# Mutating a nanobody against a DRBM domain-containing protein

Target, a DRBM domain-containing protein from Lactarius akahatsu: MSCPVDPVRDLNNYLQGHSRGNLTTLLSWETTQQGPPHQVMHYATAKFQGQGIGYGNGLSKGMAKAMATAEALQYLRQMYPN

Starting nanobody (VHH): QVQLVESGGGLVQAGGSLRLSCAASGSILRITLMGWYRQAPGKQREVVATSFEDGTTLYADSVKGRFTISRDNDKNTVDLQMNNLKPEDTADYYCRAFIEDLSGIPRGYWGQGTQVTVSS

Structure prediction before any mutation:
Amino acid sequence: MSCPVDPVRDLNNYLQGHSRGNLTTLLSWETTQQGPPHQVMHYATAKFQGQGIGYGNGLSKGMAKAMATAEALQYLRQMYPN
Amino acid sequence: QVQLVESGGGLVQAGGSLRLSCAASGSILRITLMGWYRQAPGKQREVVATSFEDGTTLYADSVKGRFTISRDNDKNTVDLQMNNLKPEDTADYYCRAFIEDLSGIPRGYWGQGTQVTVSS
């Protein structure tokens, strides 16, 4: 079985692959949850230098974080194309 | 209910200009990010321009010097002025925003999209 898609790893690999591994220290995630006990929804914002650059939600914290990270990777690819 | 509505798309000759606008409406407490993505046929959606909460802006390399993003926090709008348009700018353009309603939880919203076609 191949590993599932892992946007956090993909983001870290991208920054390391462009000799920008020190930029990973500028990444952070904030998560919250809301909803009734039987249907809790998780929300995540990926931040770079304190700026929200990705958003996700899902039925698990991991899913929300993964979605937020995938969007953040798109922004970081533009900031650091090489 | 929070909504993003785009306008301003259309057909334009290469070298021409268009101005896209996106308005956020509803019970809005705070907007932290507003920007534009685009998706050409057969391609992944990509970031075009972003206005961050602290006022910094980001542009895709392919549009720098030709596109200008501007944001009006009083009207909750973000505009994209597109000059010197090229056929490769042809795409569906989407508004993206992170918005807190009265719950205080930031959520991501997409507009419905507006088509831009640049003919040679």

The site spans a helix and neighboring strands of the target. The nanobody's framework and CDR2 meet the helix around target Tyr75, while CDR3 lies on the strands and reaches the helix's Glu71.

All structures and binding effects here are predicted by computation, not measured in the laboratory. Each mutant is compared with the parent, the best design so far. Numbering runs sequentially along each chain, not by an antibody scheme, and mutations are always in the nanobody.

## p.Gly108Leu

The p.Gly108Leu mutant shows poorer predicted binding. Gly108, in CDR3, only grazes target Tyr55, and with leucine the complex cannot be modelled reliably. The position may lack room for a bulky side chain, or need glycine's flexibility.

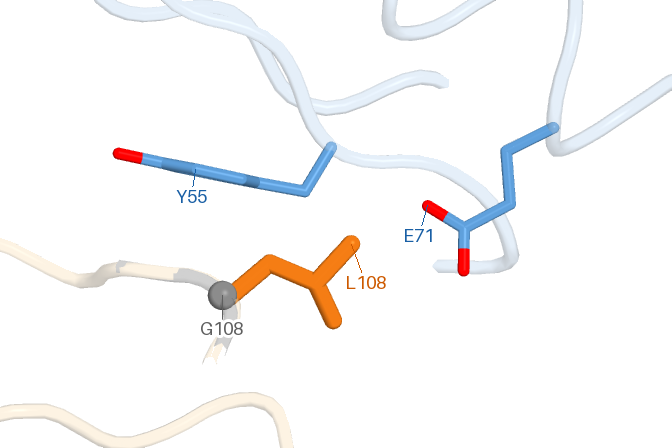
p.Gly108Leu laid onto the parent's pose near target Tyr55 and Glu71, with the old side chain gray, the new one orange and target residues blue. Each close-up shows one of several predicted models, with close polar atoms joined by dashes; the discussion ignores those that don't recur across predictions.

## p.Ile105Phe

In the predictions, p.Ile105Phe far outperforms the parent. Ile105, in CDR3, rests against target Gln34 and Tyr43; phenylalanine keeps Tyr43 and trades Gln34 for Glu30, Thr31 and Thr32. A broad, flat ring probably covers these strands better. Elsewhere, nanobody Val47, Leu58 and Phe98 gain packing. This mutant becomes the parent.

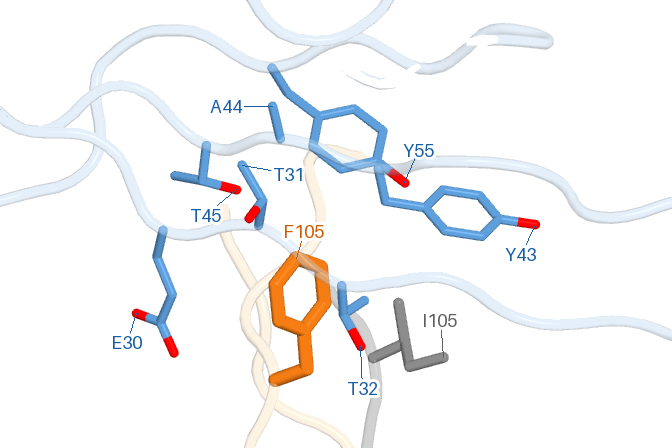
p.Ile105Phe beside target Glu30, Thr31, Thr32 and Tyr43.

## p.Phe52Leu

Relative to the parent, p.Phe52Leu is predicted to strongly disfavor complex formation. Phe52, in CDR2, spans target Gln51, Ile53 and Tyr75, linking strand and helix. Leucine yields no dependable pose, suggesting that hydrophobicity without the ring's reach is insufficient.

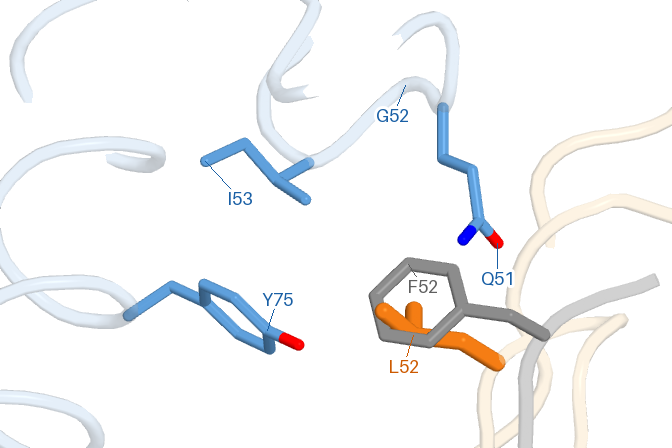
p.Phe52Leu among target Gln51, Ile53 and Tyr75.

## p.Gly108Leu with Phe105 present

Computed binding for p.Gly108Leu on this parent is much weaker. Glycine still just brushes target Tyr55, and leucine again leaves the placement uncertain. A residue can evidently matter while making little contact.

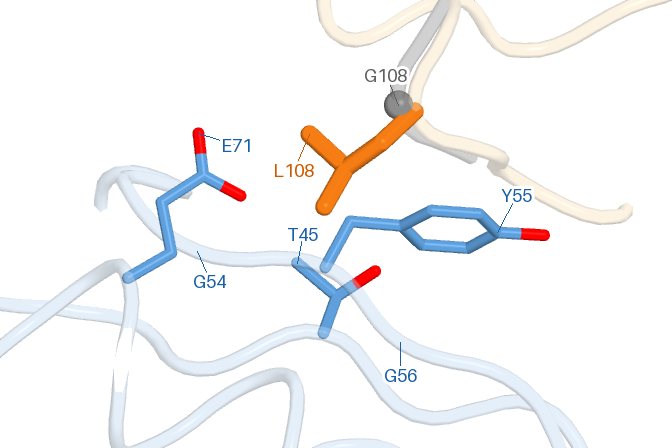
p.Gly108Leu laid onto the parent's pose near target Gly54, Tyr55 and Glu71.

## p.Phe105Thr

All told, p.Phe105Thr is expected to bind far more weakly. The parent's ring covers target Glu30, Thr31, Thr32 and Tyr43, whereas threonine gives no credible complex. It is probably too small and polar to replace that surface.

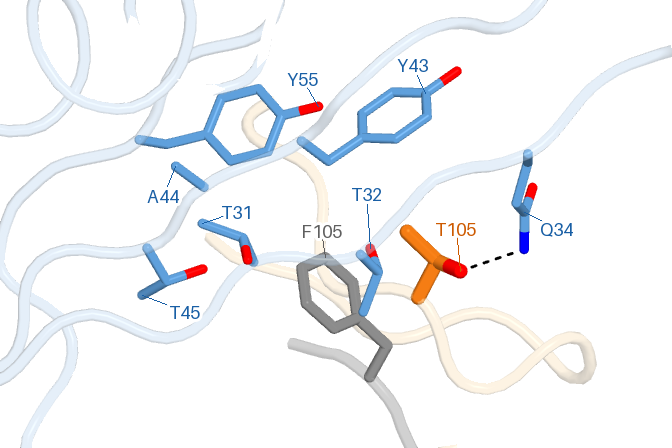
p.Phe105Thr near target Thr31, Thr32 and Tyr43.

## p.Leu58Trp

For p.Leu58Trp, predicted affinity is much lower than the parent's. Leu58, in CDR2, nestles against target Tyr75 and Tyr80 at the helix's end. With tryptophan no convincing arrangement emerges, perhaps because its rigid double ring fits poorly there.

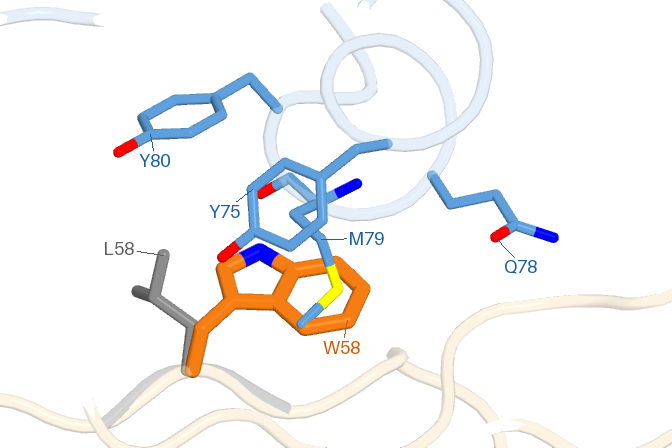
p.Leu58Trp laid onto the parent's pose by target Tyr75, Met79 and Tyr80.

## p.Arg107Thr and p.Gly108Lys

The mutant with p.Arg107Thr and p.Gly108Lys shows much poorer predicted binding. Arg107, in CDR3, hydrogen-bonds to target Gln34 and Tyr55 and lies against Tyr43 and Tyr55, which Gly108 skims. The mutant cannot be placed with confidence. Shortening the arginine, replacing the glycine or both could be responsible.

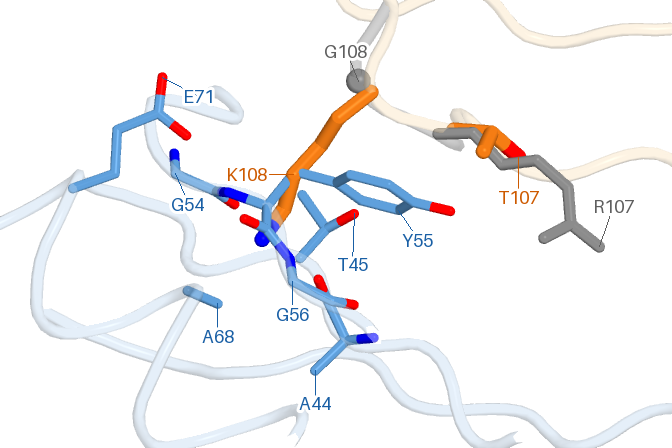
p.Arg107Thr and p.Gly108Lys laid onto the parent's pose near target Thr45, Tyr55 and Glu71.

## p.Pro106Ile

By computation, p.Pro106Ile outperforms the parent. Both residues at this CDR3 position form a backbone hydrogen bond to target Thr45, but isoleucine packs against Thr45 where proline leaned on Glu30. Removing proline's constraint may help the loop settle.

Nanobody Thr32 gains contacts with target Gln51 and Gly52, and nanobody Tyr37 bonds to target Gln74, although framework Arg45 and Val47 lose backbone bonds to the helix. The mutation is carried forward.

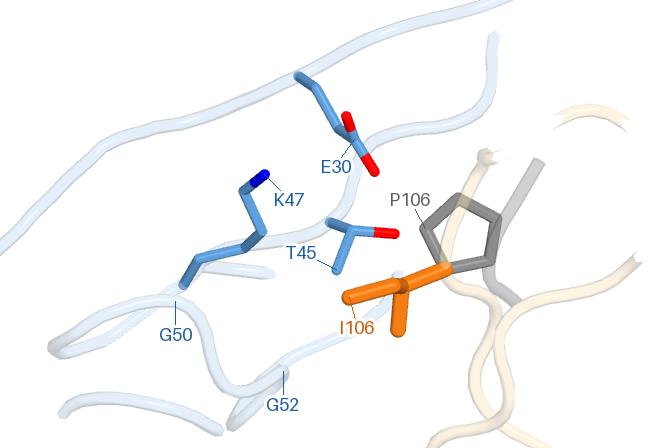
p.Pro106Ile near target Glu30 and Thr45.

## p.Arg96Ser

Relative to the parent, p.Arg96Ser seems in the model to disfavor complex formation heavily. Arg96, at the base of CDR3, forms a salt bridge with target Glu71. Short, neutral serine makes no lasting contact and the pose shifts, suggesting that the charge pair anchors the nanobody.

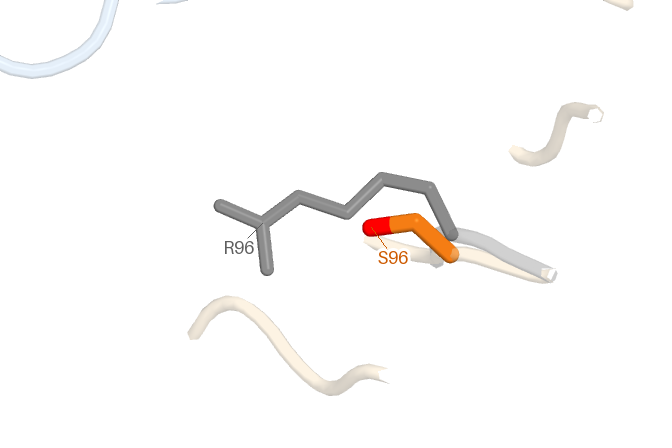
p.Arg96Ser, with the parent laid onto the new pose and no target residue close enough to draw.

## p.Phe98Ala

Computed binding for p.Phe98Ala is far weaker. Phe98, in CDR3, lies along target Gly52, Ile53, Gly54 and Tyr55; alanine retains only Tyr55. Glycines leave a strand's backbone exposed, so a flat ring can probably lie close over a surface that a methyl group cannot cover.

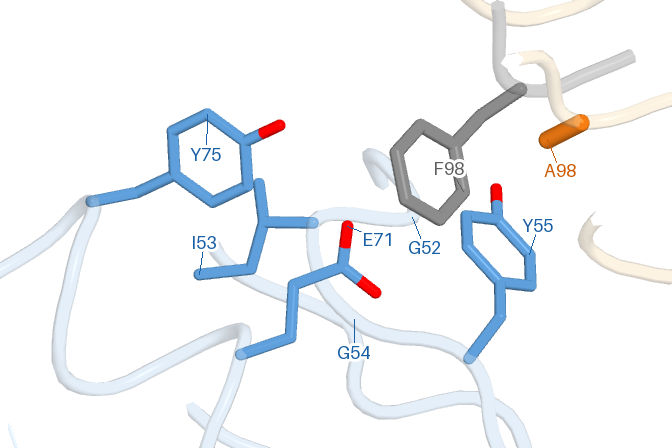
p.Phe98Ala over target Gly52, Ile53, Gly54 and Tyr55.

## p.Arg96Lys

Overall, p.Arg96Lys is expected to bind more weakly. Lysine preserves the salt bridge to target Glu71, yet the pose moves and nanobody Thr32 loses target Gln51 and Gly52. Charge appears to be only part of the requirement, with arginine's reach and forked tip also contributing.

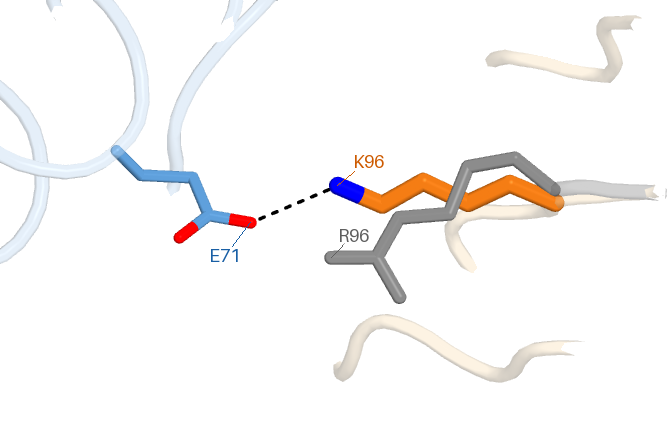
p.Arg96Lys at target Glu71, with the parent laid onto the new pose.

## p.Arg96Glu

For p.Arg96Glu, predicted affinity falls far below the parent's. A negative charge replaces the positive partner of target Glu71, and no trustworthy pose results. Repulsion probably compounds the loss of the salt bridge.

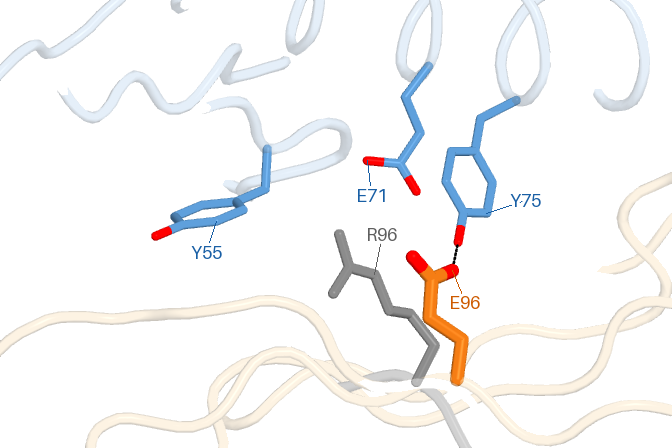
p.Arg96Glu near target Glu71, Tyr55 and Tyr75.

## p.Leu58Ile and p.Arg96Tyr

Together, p.Leu58Ile and p.Arg96Tyr show much poorer predicted binding. In this parent, Leu58 touches target Gln78 and Met79 while Arg96 pairs with Glu71. The mutant's pose is unresolved. Losing the charge could suffice, given the serine result, so isoleucine cannot be judged separately.

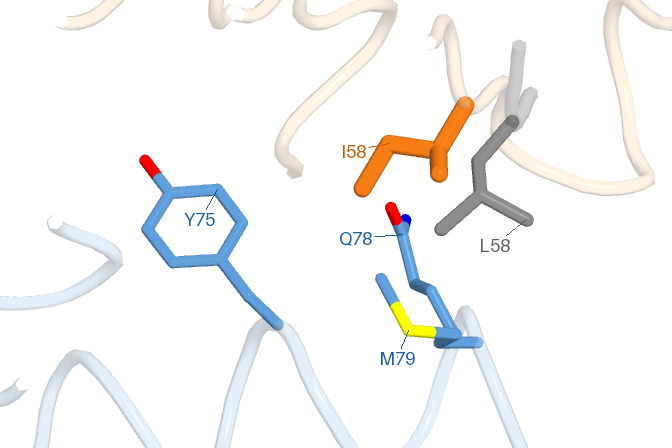
p.Leu58Ile beside target Tyr75, Gln78 and Met79.

## p.Phe98Tyr

In the predictions, p.Phe98Tyr falls well short of the parent. Tyrosine adds only a hydroxyl to the ring covering target Gly52 through Tyr55, yet no reliable complex forms in the model. This spot may accommodate an extra polar group poorly.

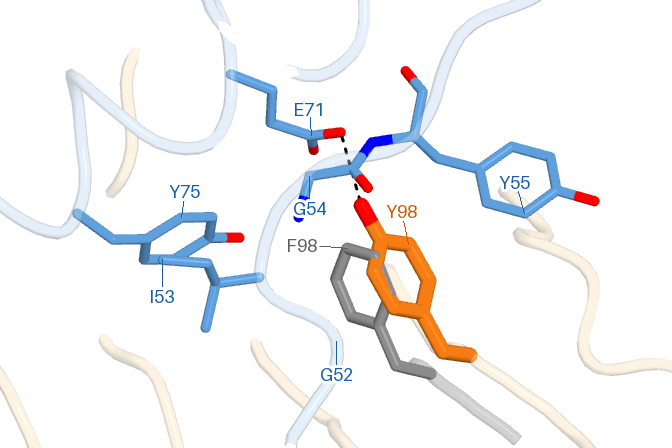
p.Phe98Tyr near target Gly52 through Tyr55 and Glu71.

## p.Gly108Ile

Relative to the parent, p.Gly108Ile is predicted to disfavor complex formation. Glycine's light touch on target Tyr55 gives way to packing against Ile53 and Tyr75, but in a different pose. As with leucine, the added bulk may be incompatible with the parent's arrangement.

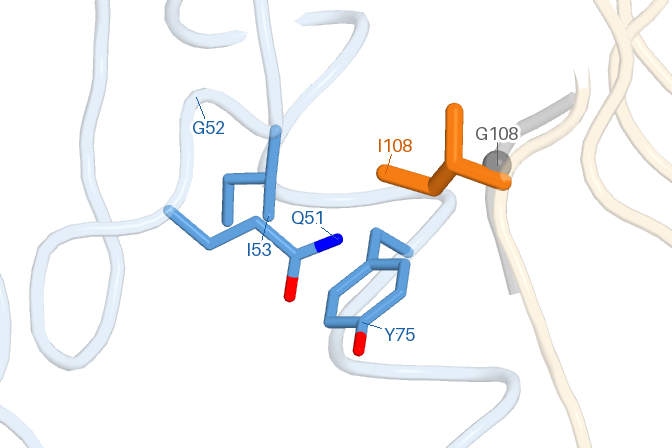
p.Gly108Ile near target Ile53 and Tyr75, with the parent laid onto the new pose.

## p.Phe98Gly and p.Phe105Asn

Computed binding for p.Phe98Gly with p.Phe105Asn is far weaker. Gly98 scarcely reaches target Tyr55 and abandons the rest of that strand. Asn105 exchanges packing on target Glu30, Thr31 and Thr32 for hydrogen bonds to Thr32 and Gln34, and the pose shifts. These bonds apparently cannot offset losing both rings, though each mutation's share is unknown.

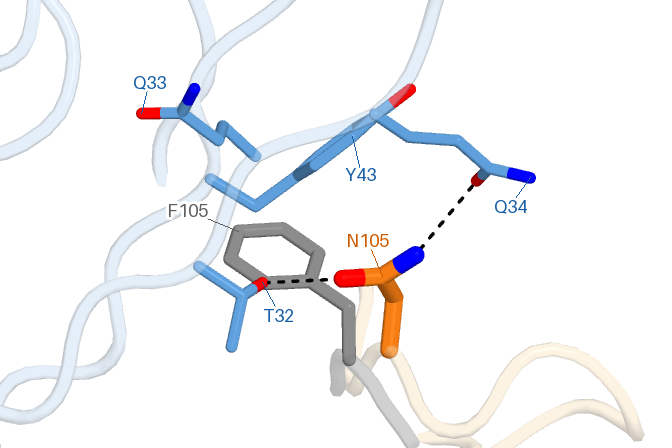
p.Phe105Asn near target Thr32, Gln34 and Tyr43, with the parent laid onto the new pose.

## p.Leu33Met and p.Ile106Gln

All told, p.Leu33Met with p.Ile106Gln is expected to bind more strongly. In CDR1, Leu33 rests on target Tyr75, whereas methionine only skims Gly52. Gln106 gives up packing on target Thr45 but keeps the backbone bond to it, adds another to Glu30, and hydrogen-bonds to the backbone of Gly50 and Gly52.

Nanobody Arg45 and Val47 regain their bonds to the helix, while nanobody Thr32 and Tyr37 lose hydrogen bonds. Glutamine's amide plausibly suits the exposed backbone, but neither mutation is tested alone. Both enter the parent.

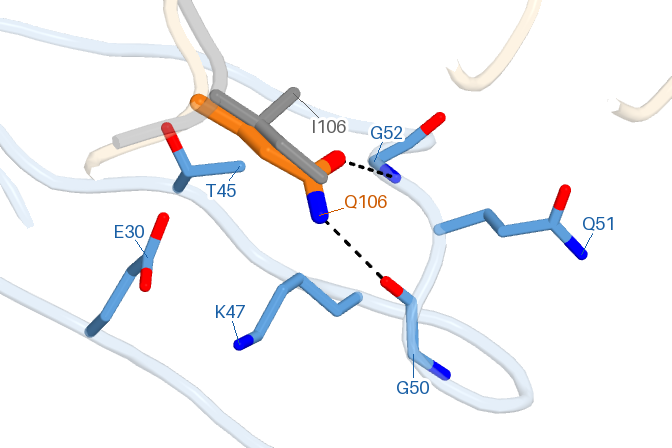
p.Ile106Gln among target Glu30, Thr45, Gly50 and Gly52.

## p.Phe98Tyr with Met33 and Gln106 present

On this parent, p.Phe98Tyr has much lower predicted affinity. Tyrosine keeps the packing along target Gly52 through Tyr55, loses Thr45, and hydrogen-bonds to Glu71 and the Gly54 backbone. Nanobody Thr32 and Glu53 lose target Gln51, and Phe105 trades target Glu30 for Gln34. These contacts do not readily explain so large a drop; burying the hydroxyl may cost more than its bonds return.

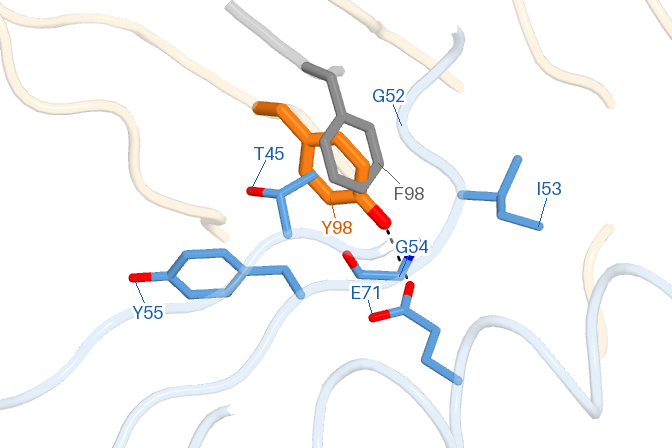
p.Phe98Tyr beside target Thr45, Gly54, Tyr55 and Glu71.

## The resulting design

The best design overall carries p.Leu33Met, p.Ile105Phe and p.Pro106Gln, the last reached through isoleucine. Its interface is modelled confidently, and its predicted binding far exceeds the starting nanobody's.

Final sequence: QVQLVESGGGLVQAGGSLRLSCAASGSILRITMMGWYRQAPGKQREVVATSFEDGTTLYADSVKGRFTISRDNDKNTVDLQMNNLKPEDTADYYCRAFIEDLSGFQRGYWGQGTQVTVSS

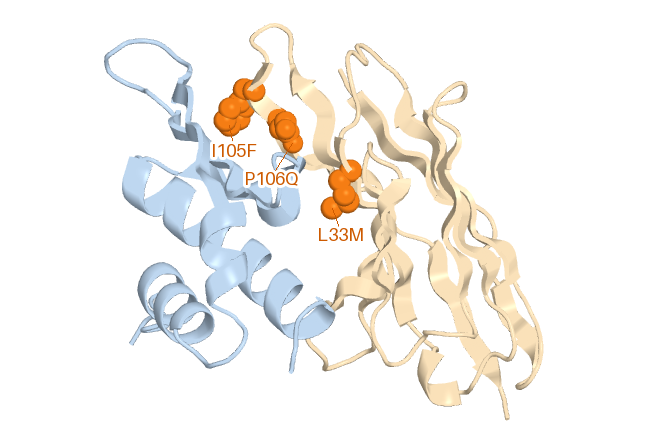
The final complex, with the target pale blue, the nanobody pale orange and side chains that differ from the start as orange spheres.

## What this target wants from a binder

The predictions favor phenylalanine at three nanobody positions: 52, between target Ile53 and Tyr75; 98, over the target's glycine-rich strand; and 105, across target Glu30 through Thr32 and Tyr43. They also favor arginine at 96, paired with target Glu71.

Around these, nanobody Leu58 and Val47 supply hydrophobic packing at the helix's end, and Arg107 holds target Tyr55, although Val47 is never varied and Arg107 never alone. At 106, isoleucine is preferred to proline, and glutamine, bonding to the target's backbone, does better still when accompanied by Met33.

The predictions argue against smaller side chains in place of the three rings, tyrosine at 98, tryptophan at 58, and loss or reversal of the charge at 96, where even lysine falls short. They favor keeping glycine at 108, since new contacts help little if the rest of the interface must move to admit them.